# A minibinder against a DUF2267 protein

The surface we are looking at belongs to a DUF2267 domain-containing protein from Cytophagales. Our 68-residue helical binder covers part of its N-terminal helix, a helical stretch farther along the chain, and the loop that follows. Every structure and outcome here is a computational prediction, with no experimental measurement behind it.

Here is the target: MSLNFDDYQRDANNWLKTVARHLVMEREPAGRIFRAVLHALRDRIPAEEAVHLGSQLPIIWKGIYFDGFKIRPVPINIRTRQEWLDFIRTYDNRANVVDFPSDDEAQKSFSAVMHALQELLTEGQYNQLHHMLHDSIKELIEPQGV

And here is our starting binder: DDEFEEFEEEFEDLKNNNFEDVASFFEFLDRFIDYLAENFDPDRAPPMFELLEAILEVFRQLMREFFQ

Modelled complex:
């Protein structure tokens, strides 16, 4: 395996470790949850912005992020907490019994992923993502240290 | 687009080598995603996303081989 590929694996693992720490979960469920939230964000925001967000990820996570991405003629319309949490669940086949078993836990997991992204992205990158989100989605992101 | 055609040709070259240099494949994927981000245009996107889908089929295969 070339040295460059080892670097790609290290970067992907460092991101997963940060996400798992915020979720307070082992890496395997953290990986499923991170993937589901990334796919939900990708499909909720305009396609140009979705490509820009994906380009900011380490290369293994770029591949995961873009897998299954389709440009939609009409943006997905998510206006409520319930719609958003259910939308995230559609990207995870273990959502209802293991990964997102209640709406409160699903919201905490979404919030934890957003806090992990705030740590992993630059301030400008995170602010751009955050500003693109509908207010009903932004409201689900809990203040840190509360 | 001459640059897009170059990406198509490079992907064919990687396929002809059976993706034996995995790092080269990931470098290619990374450069193509940067190209998409820098040149996004809804009118030109369909063939670019067709290529991306083909590239990501290879990505999925390689990830299964490394993580199983």
């Amino acid at each position: 395996m070339s040295l460059n590929f080892d670097d790609y694996q290290r970067d992907a693992n460092n991101w997963l470790k940060t996400v798992a720490r915020h979720l307070v979960m082992e890496r395997e469920p953290a990986g499923r949850i991170f993937r589901a939230v990334l796919h939900a964000l990708r499909d909720r925001i305009p396609a140009e912005e979705a490509v820009h967000l994906g380009s900011q990820l380490p290369i293994i996570w770029k591949g995961i992020y873009f897998d299954g991405f389709k440009i939609r003629p009409v943006p997905i319309n998510i206006r409520t907490r319930q719609e958003w949490l259910d939308f995230i669940r559609t990207y995870d086949n273990r959502a209802n019994v293991v990964d997102f078993p209640s709406d409160d836990e699903a919201q905490k997991s979404f919030s934890a992923v957003m806090h992990a992204l705030q740590e992993l992205l630059t301030e400008g990158q995170y602010n751009q993502l955050h500003h693109m989100l509908h207010d009903s989605i932004k409201e689900l992101i809990e203040p840190q240290g509360v | 687009d001459d640059e897009f055609e170059e990406f198509e040709e490079e992907f064919e070259d990687l396929k002809n080598n059976n993706f034996e240099d995995v790092a080269s494949f990931f470098e290619f994927l990374d450069r193509f995603i940067d190209y998409l981000a820098e040149n996004f245009d809804p009118d030109r996107a369909p063939p670019m996303f067709e290529l991306l889908e083909a590239i990501l089929e290879v990505f999925r295969q390689l990830m299964r081989e490394f993580f199983q």

Each step makes substitutions in the working design, the best binder so far.

## The faces of the binder's second and third helices

We begin with F26E+R60L. Binder F26, in helix 2, rests against target F5, Y8 and I59, while R60, in helix 3, forms a salt bridge with target D67. This binder is predicted to be a far weaker hit than the working design, and it has no reliable pose. Putting a charge in a hydrophobic patch could explain that, as could removing the salt bridge.

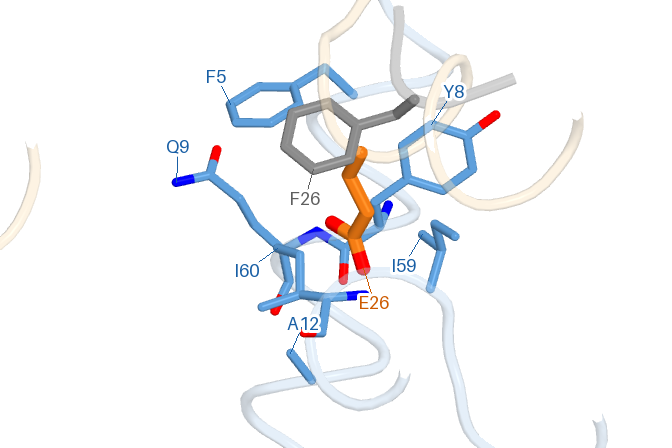
F26E, laid onto the earlier pose near target F5, Y8, I59 and I60, with the old side chain gray, the new one orange and target residues blue. Dashes in these pictures mark polar contacts in a single prediction; the text goes by what most predictions agree on, which may be fewer bonds.

Next is F49M+F59L, both in helix 3. F49 meets target F69 and I71, and F59 spans target I60, G63 and I64. In this variant, predicted recognition is much poorer. Methionine keeps the old partners, but leucine reaches only target G63, and neighboring contacts fade. The lost reach of the ring is a plausible cause.

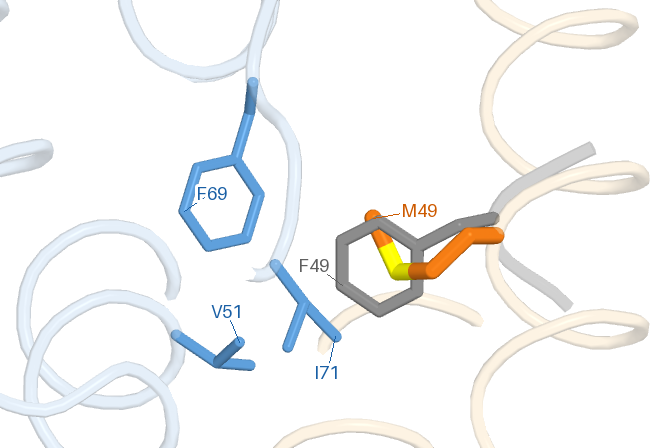
F49M beside target V51, F69 and I71.

Now take L36D+L56M. L36 grazes target V51, and L56 lies across target G63 and F66. The binder bearing this pair falls far short of the working design in predicted binding. Methionine adds target D67 to its contacts, aspartate presses against target V51, and binder F59 loses target I60. A carboxylate in such nonpolar company may be costly.

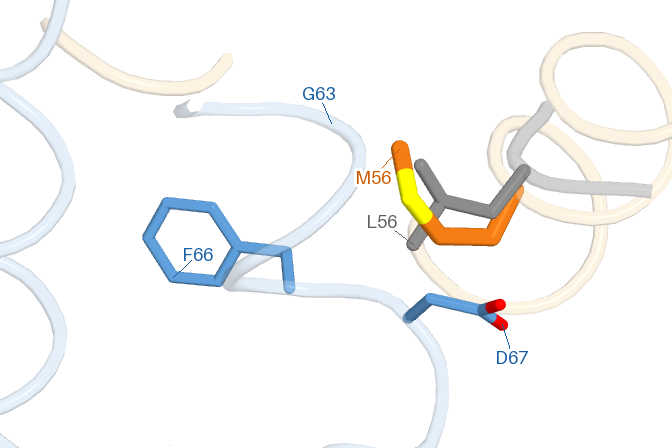
L56M beside target G63, F66 and D67.

L29G+L56Q replaces that same L56, along with the leucine touching target I59. The binder is expected to hold the target much less firmly. Glutamine hydrogen-bonds to the backbone of target G63, but glycine makes no lasting contact. Lost hydrophobic surface and a less stable helix probably outweigh the new bond.

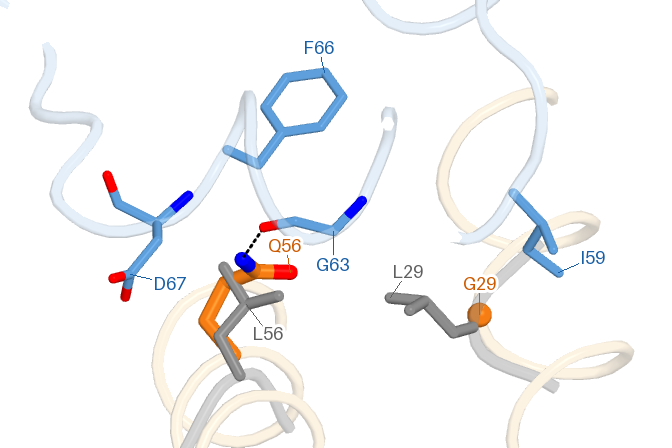
L56Q and L29G near target I59, G63, F66 and D67.

## The target's N-terminus and the loop beyond its helices

A23N+F67L changes two peripheral residues. A23 brushes target S2, N4, F5 and Y8, and F67 brushes target Q9. Against the working design, this pair likely wins on predicted binding, so we carry both forward. Asparagine settles against target N4 and hydrogen-bonds to the backbone of target F5, while leucine makes no lasting contact with the target. A small amide may suit the exposed backbone at a helix's start, though we cannot separate the two contributions.

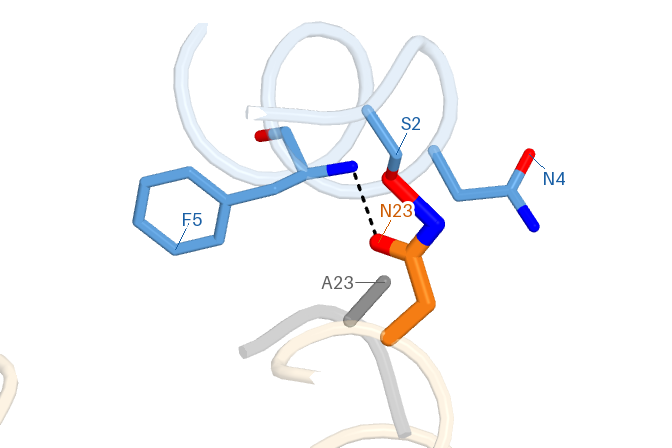
A23N beside target S2, N4 and F5.

F49Y+L52V alters the residue on target F69 and I71, together with one that touches target F66. Once it is made, the predicted interaction is badly undermined. Tyrosine only skims target I71, and valine loses contact. The extra hydroxyl may fit poorly, and valine may be too short.

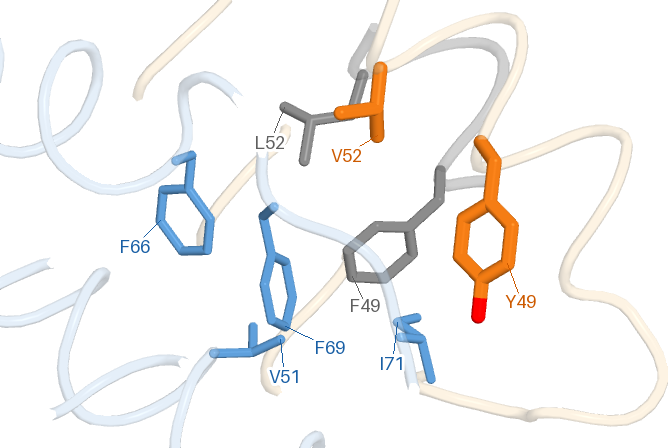
F49Y and L52V near target V51, F66, F69 and I71.

F40L+F49Q pairs position 49 with the binder's loop, where F40 meets target A47, E48, V51 and I71. This binder is predicted to be a comparable hit, and we keep the working design. Leucine retains those partners except V51. Glutamine hydrogen-bonds to the backbone of target F69 and I71, which may compensate for the missing ring. The salt bridge from binder D34 to target K62 disappears with no evident net cost.

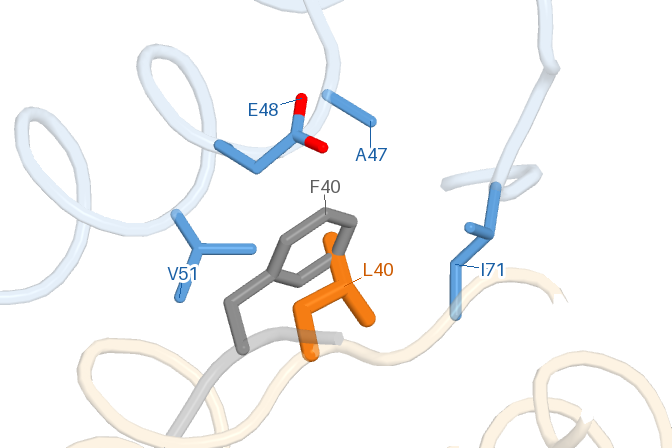
F40L beside target A47, E48, V51 and I71.

V22P+L56M changes a valine touching target F5 and revisits the leucine over target G63 and F66. In this variant, predicted recognition is intact, and the working design stays. Proline loses contact, while methionine again extends to target D67. Since methionine is tolerated here, L36D becomes the likelier cause of the earlier loss.

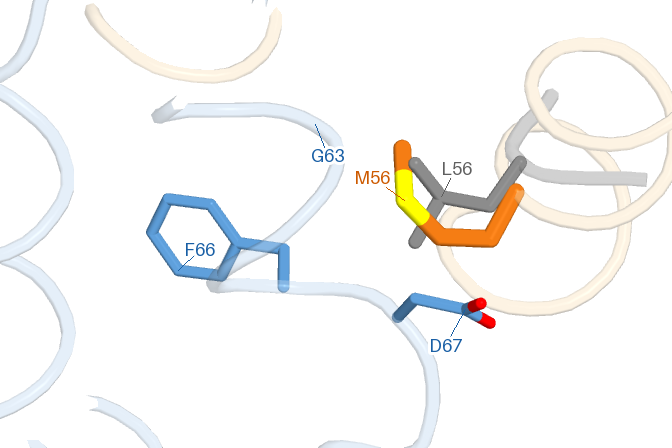
L56M with target G63, F66 and D67.

Now consider L36I+F49K. Binder L36 grazes target V51, and binder F49 covers target F69 and I71. The binder bearing this pair is computed to underperform the working design by a wide margin. Isoleucine engages target V51, but lysine hardly reaches target I71. Lysine seems to replace neither the ring's packing nor glutamine's hydrogen bonds, and nearby target K70 may repel it.

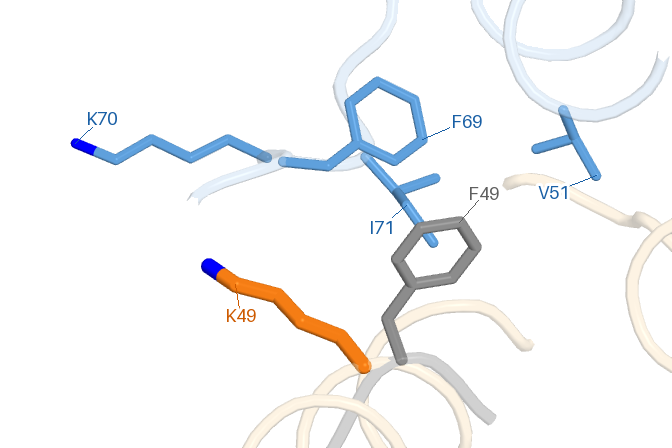
F49K near target V51, F69, K70 and I71.

## Around target I59 through F66

F26Y+L56R changes the ring on target F5, Y8 and I59, plus the leucine over target G63 and F66. With these substitutions, the modelled hold is far looser, and no dependable pose emerges. Arginine brings bulk and charge to a snug site, and tyrosine may bury a hydroxyl, so either could be responsible.

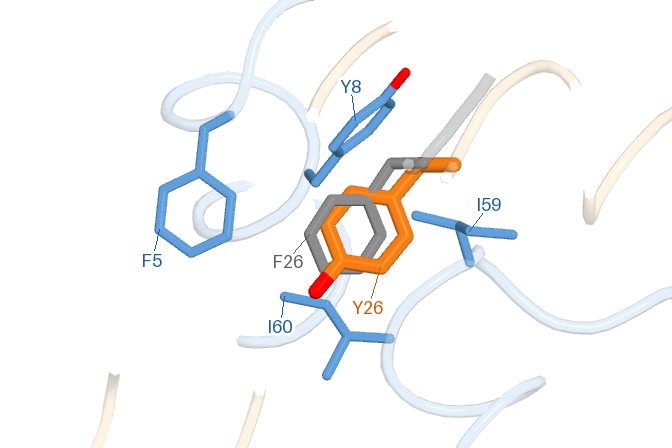
F26Y near target F5, Y8, I59 and I60.

In E27L+F59S, we replace a glutamate that hydrogen-bonds to target N4 in the starting design, and the ring spanning target I60, G63 and I64. Against the working design, this likely loses heavily on predicted binding. Leucine just brushes target N4 and Y8, and serine makes no stable contact, probably leaving that hydrophobic patch uncovered.

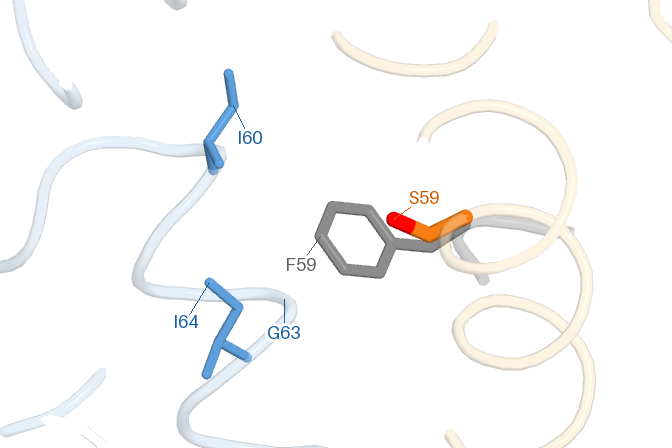
F59S near target I60, G63 and I64.

A45I+F59I changes that ring again, along with an alanine at the edge of target I71. Once the pair is made, the predicted interaction is severely weakened, and the binder cannot be placed with confidence. As with leucine earlier, hydrophobicity alone may be insufficient at position 59. Glycine's missing side chain at target position 63 plausibly leaves room that a broad ring fills best.

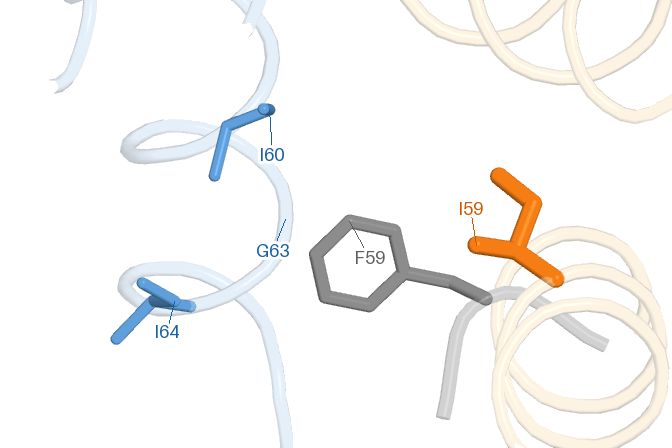
F59I near target I60, G63 and I64.

## The binder's C-terminal end and the rim of the site

L36F+F66V enlarges the residue near target V51 and shrinks binder F66, which touches target F5. This binder is predicted to be a much weaker hit. Both new residues contact those same partners, but the pose shifts, and binder N23 loses its hydrogen bond while L29 leaves target I59. The larger ring may be levering helix 2 out of place.

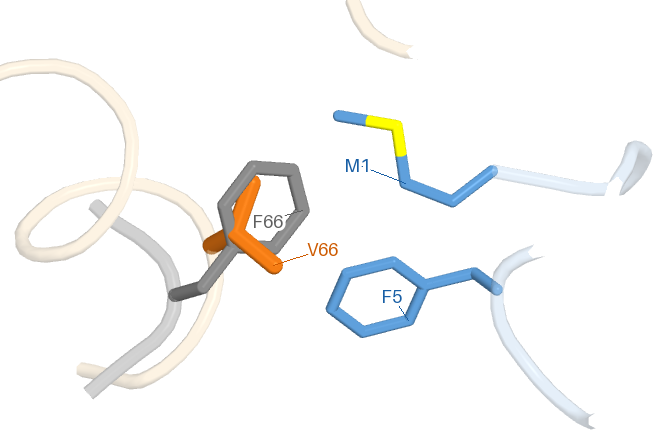
F66V near target M1 and F5, with the old binder laid onto the new pose.

L29S+F66V changes the leucine on target I59 and, again, the ring on target F5. In this variant, predicted recognition is far poorer. Valine still reaches target F5, but serine scarcely meets target I59, and binder F59 loses target I64. Like glycine, serine may be too small for position 29, although valine could share the blame.

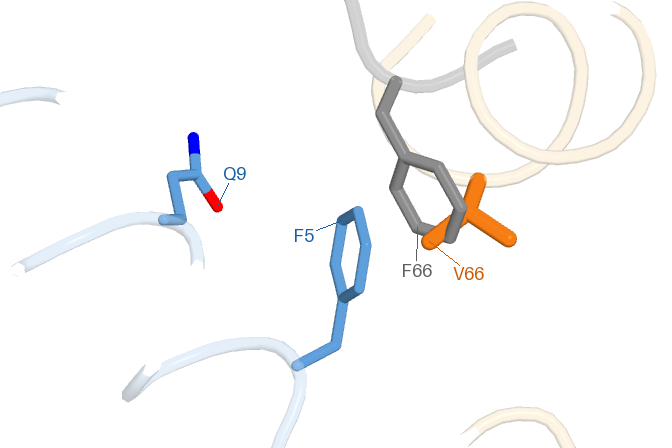
F66V beside target F5 and Q9.

A45R+M63F enlarges an alanine grazing target I71 and a methionine touching target I60. The binder bearing both is expected to do far worse than the working design. Each new side chain contacts the same partner, while binder L52 loses target F66 and the D34 salt bridge goes. Crowding is possible, but the contacts do not clearly explain the loss.

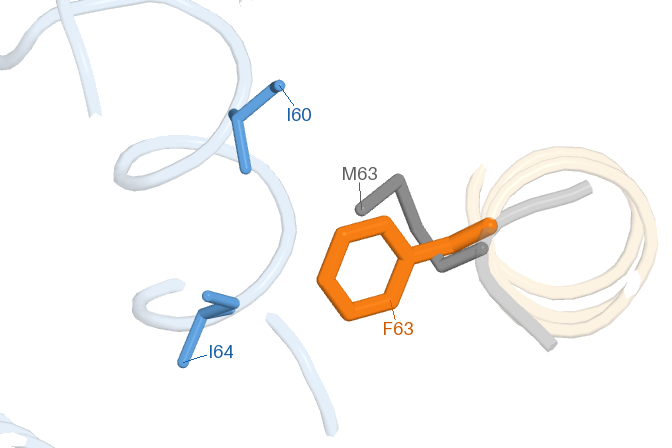
M63F beside target I60 and I64.

M48Q+F66L combines a helix 3 methionine that makes no regular target contact with the ring on target F5. With this pair, the binder is predicted to hold the target more firmly, and it becomes the working design. Leucine keeps the contact with target F5, glutamine stays off the target, and binder V22 loses target F5. No new contact explains the gain, though leucine may fit better, or glutamine may better suit its surroundings.

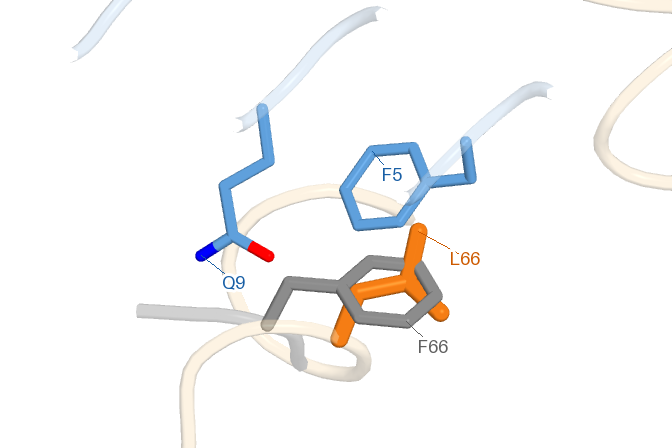
F66L beside target F5 and Q9.

A37G+L52I changes an alanine whose backbone hydrogen-bonds to target H52, and the leucine touching target F66. Against the working design, it likely loses by a large margin on predicted binding. The hydrogen bond vanishes, glycine only grazes target V51, and isoleucine loses contact, as valine did. Glycine may loosen the helix end, and beta-branched residues may lack leucine's reach.

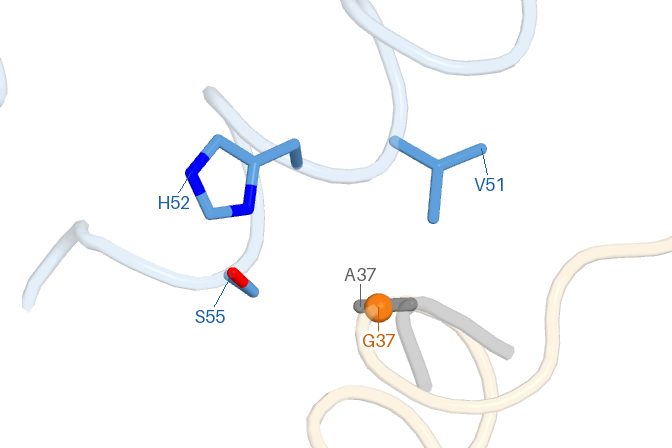
A37G near target V51, H52 and S55.

## What this target wants

The best design overall carries A23N+M48Q+F66L+F67L. It has a confidently modelled interface and is predicted to bind better than the starting design.

Its sequence is: DDEFEEFEEEFEDLKNNNFEDVNSFFEFLDRFIDYLAENFDPDRAPPQFELLEAILEVFRQLMRELLQ

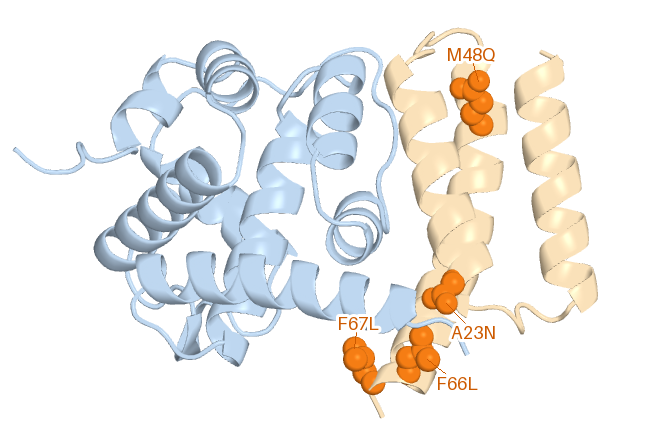
The final complex, with the target pale blue, the binder pale orange and side chains that differ from the start shown as orange spheres.

Because substitutions come in pairs, our preferences for individual positions are inferences. The predictions favor a hydrophobic center, with binder F26 against target F5 and Y8, L29 against target I59, and F59 across target I60, G63 and I64. They favor leucine at binder position 52 and leucine or methionine at 56, both facing target F66.

Around that center, the favored design has N23 bonding to the backbone of target F5, with L66 and M63 touching its ring. Binder F40 and F49 cover target I71, although leucine and glutamine together are tolerated there. Binder A37 bonds to target H52, while D30 and D34 pair with target K62, E53 with target K70, and R60 with target D67.

The predictions discourage shrinking binder positions 29 and 59, placing charge at 26, 36, 49 or 56, using beta-branched residues at 52 or 66, and enlarging 45. They favor keeping the hydrophobic center filled and placing polar groups where the target offers backbone or an opposite charge.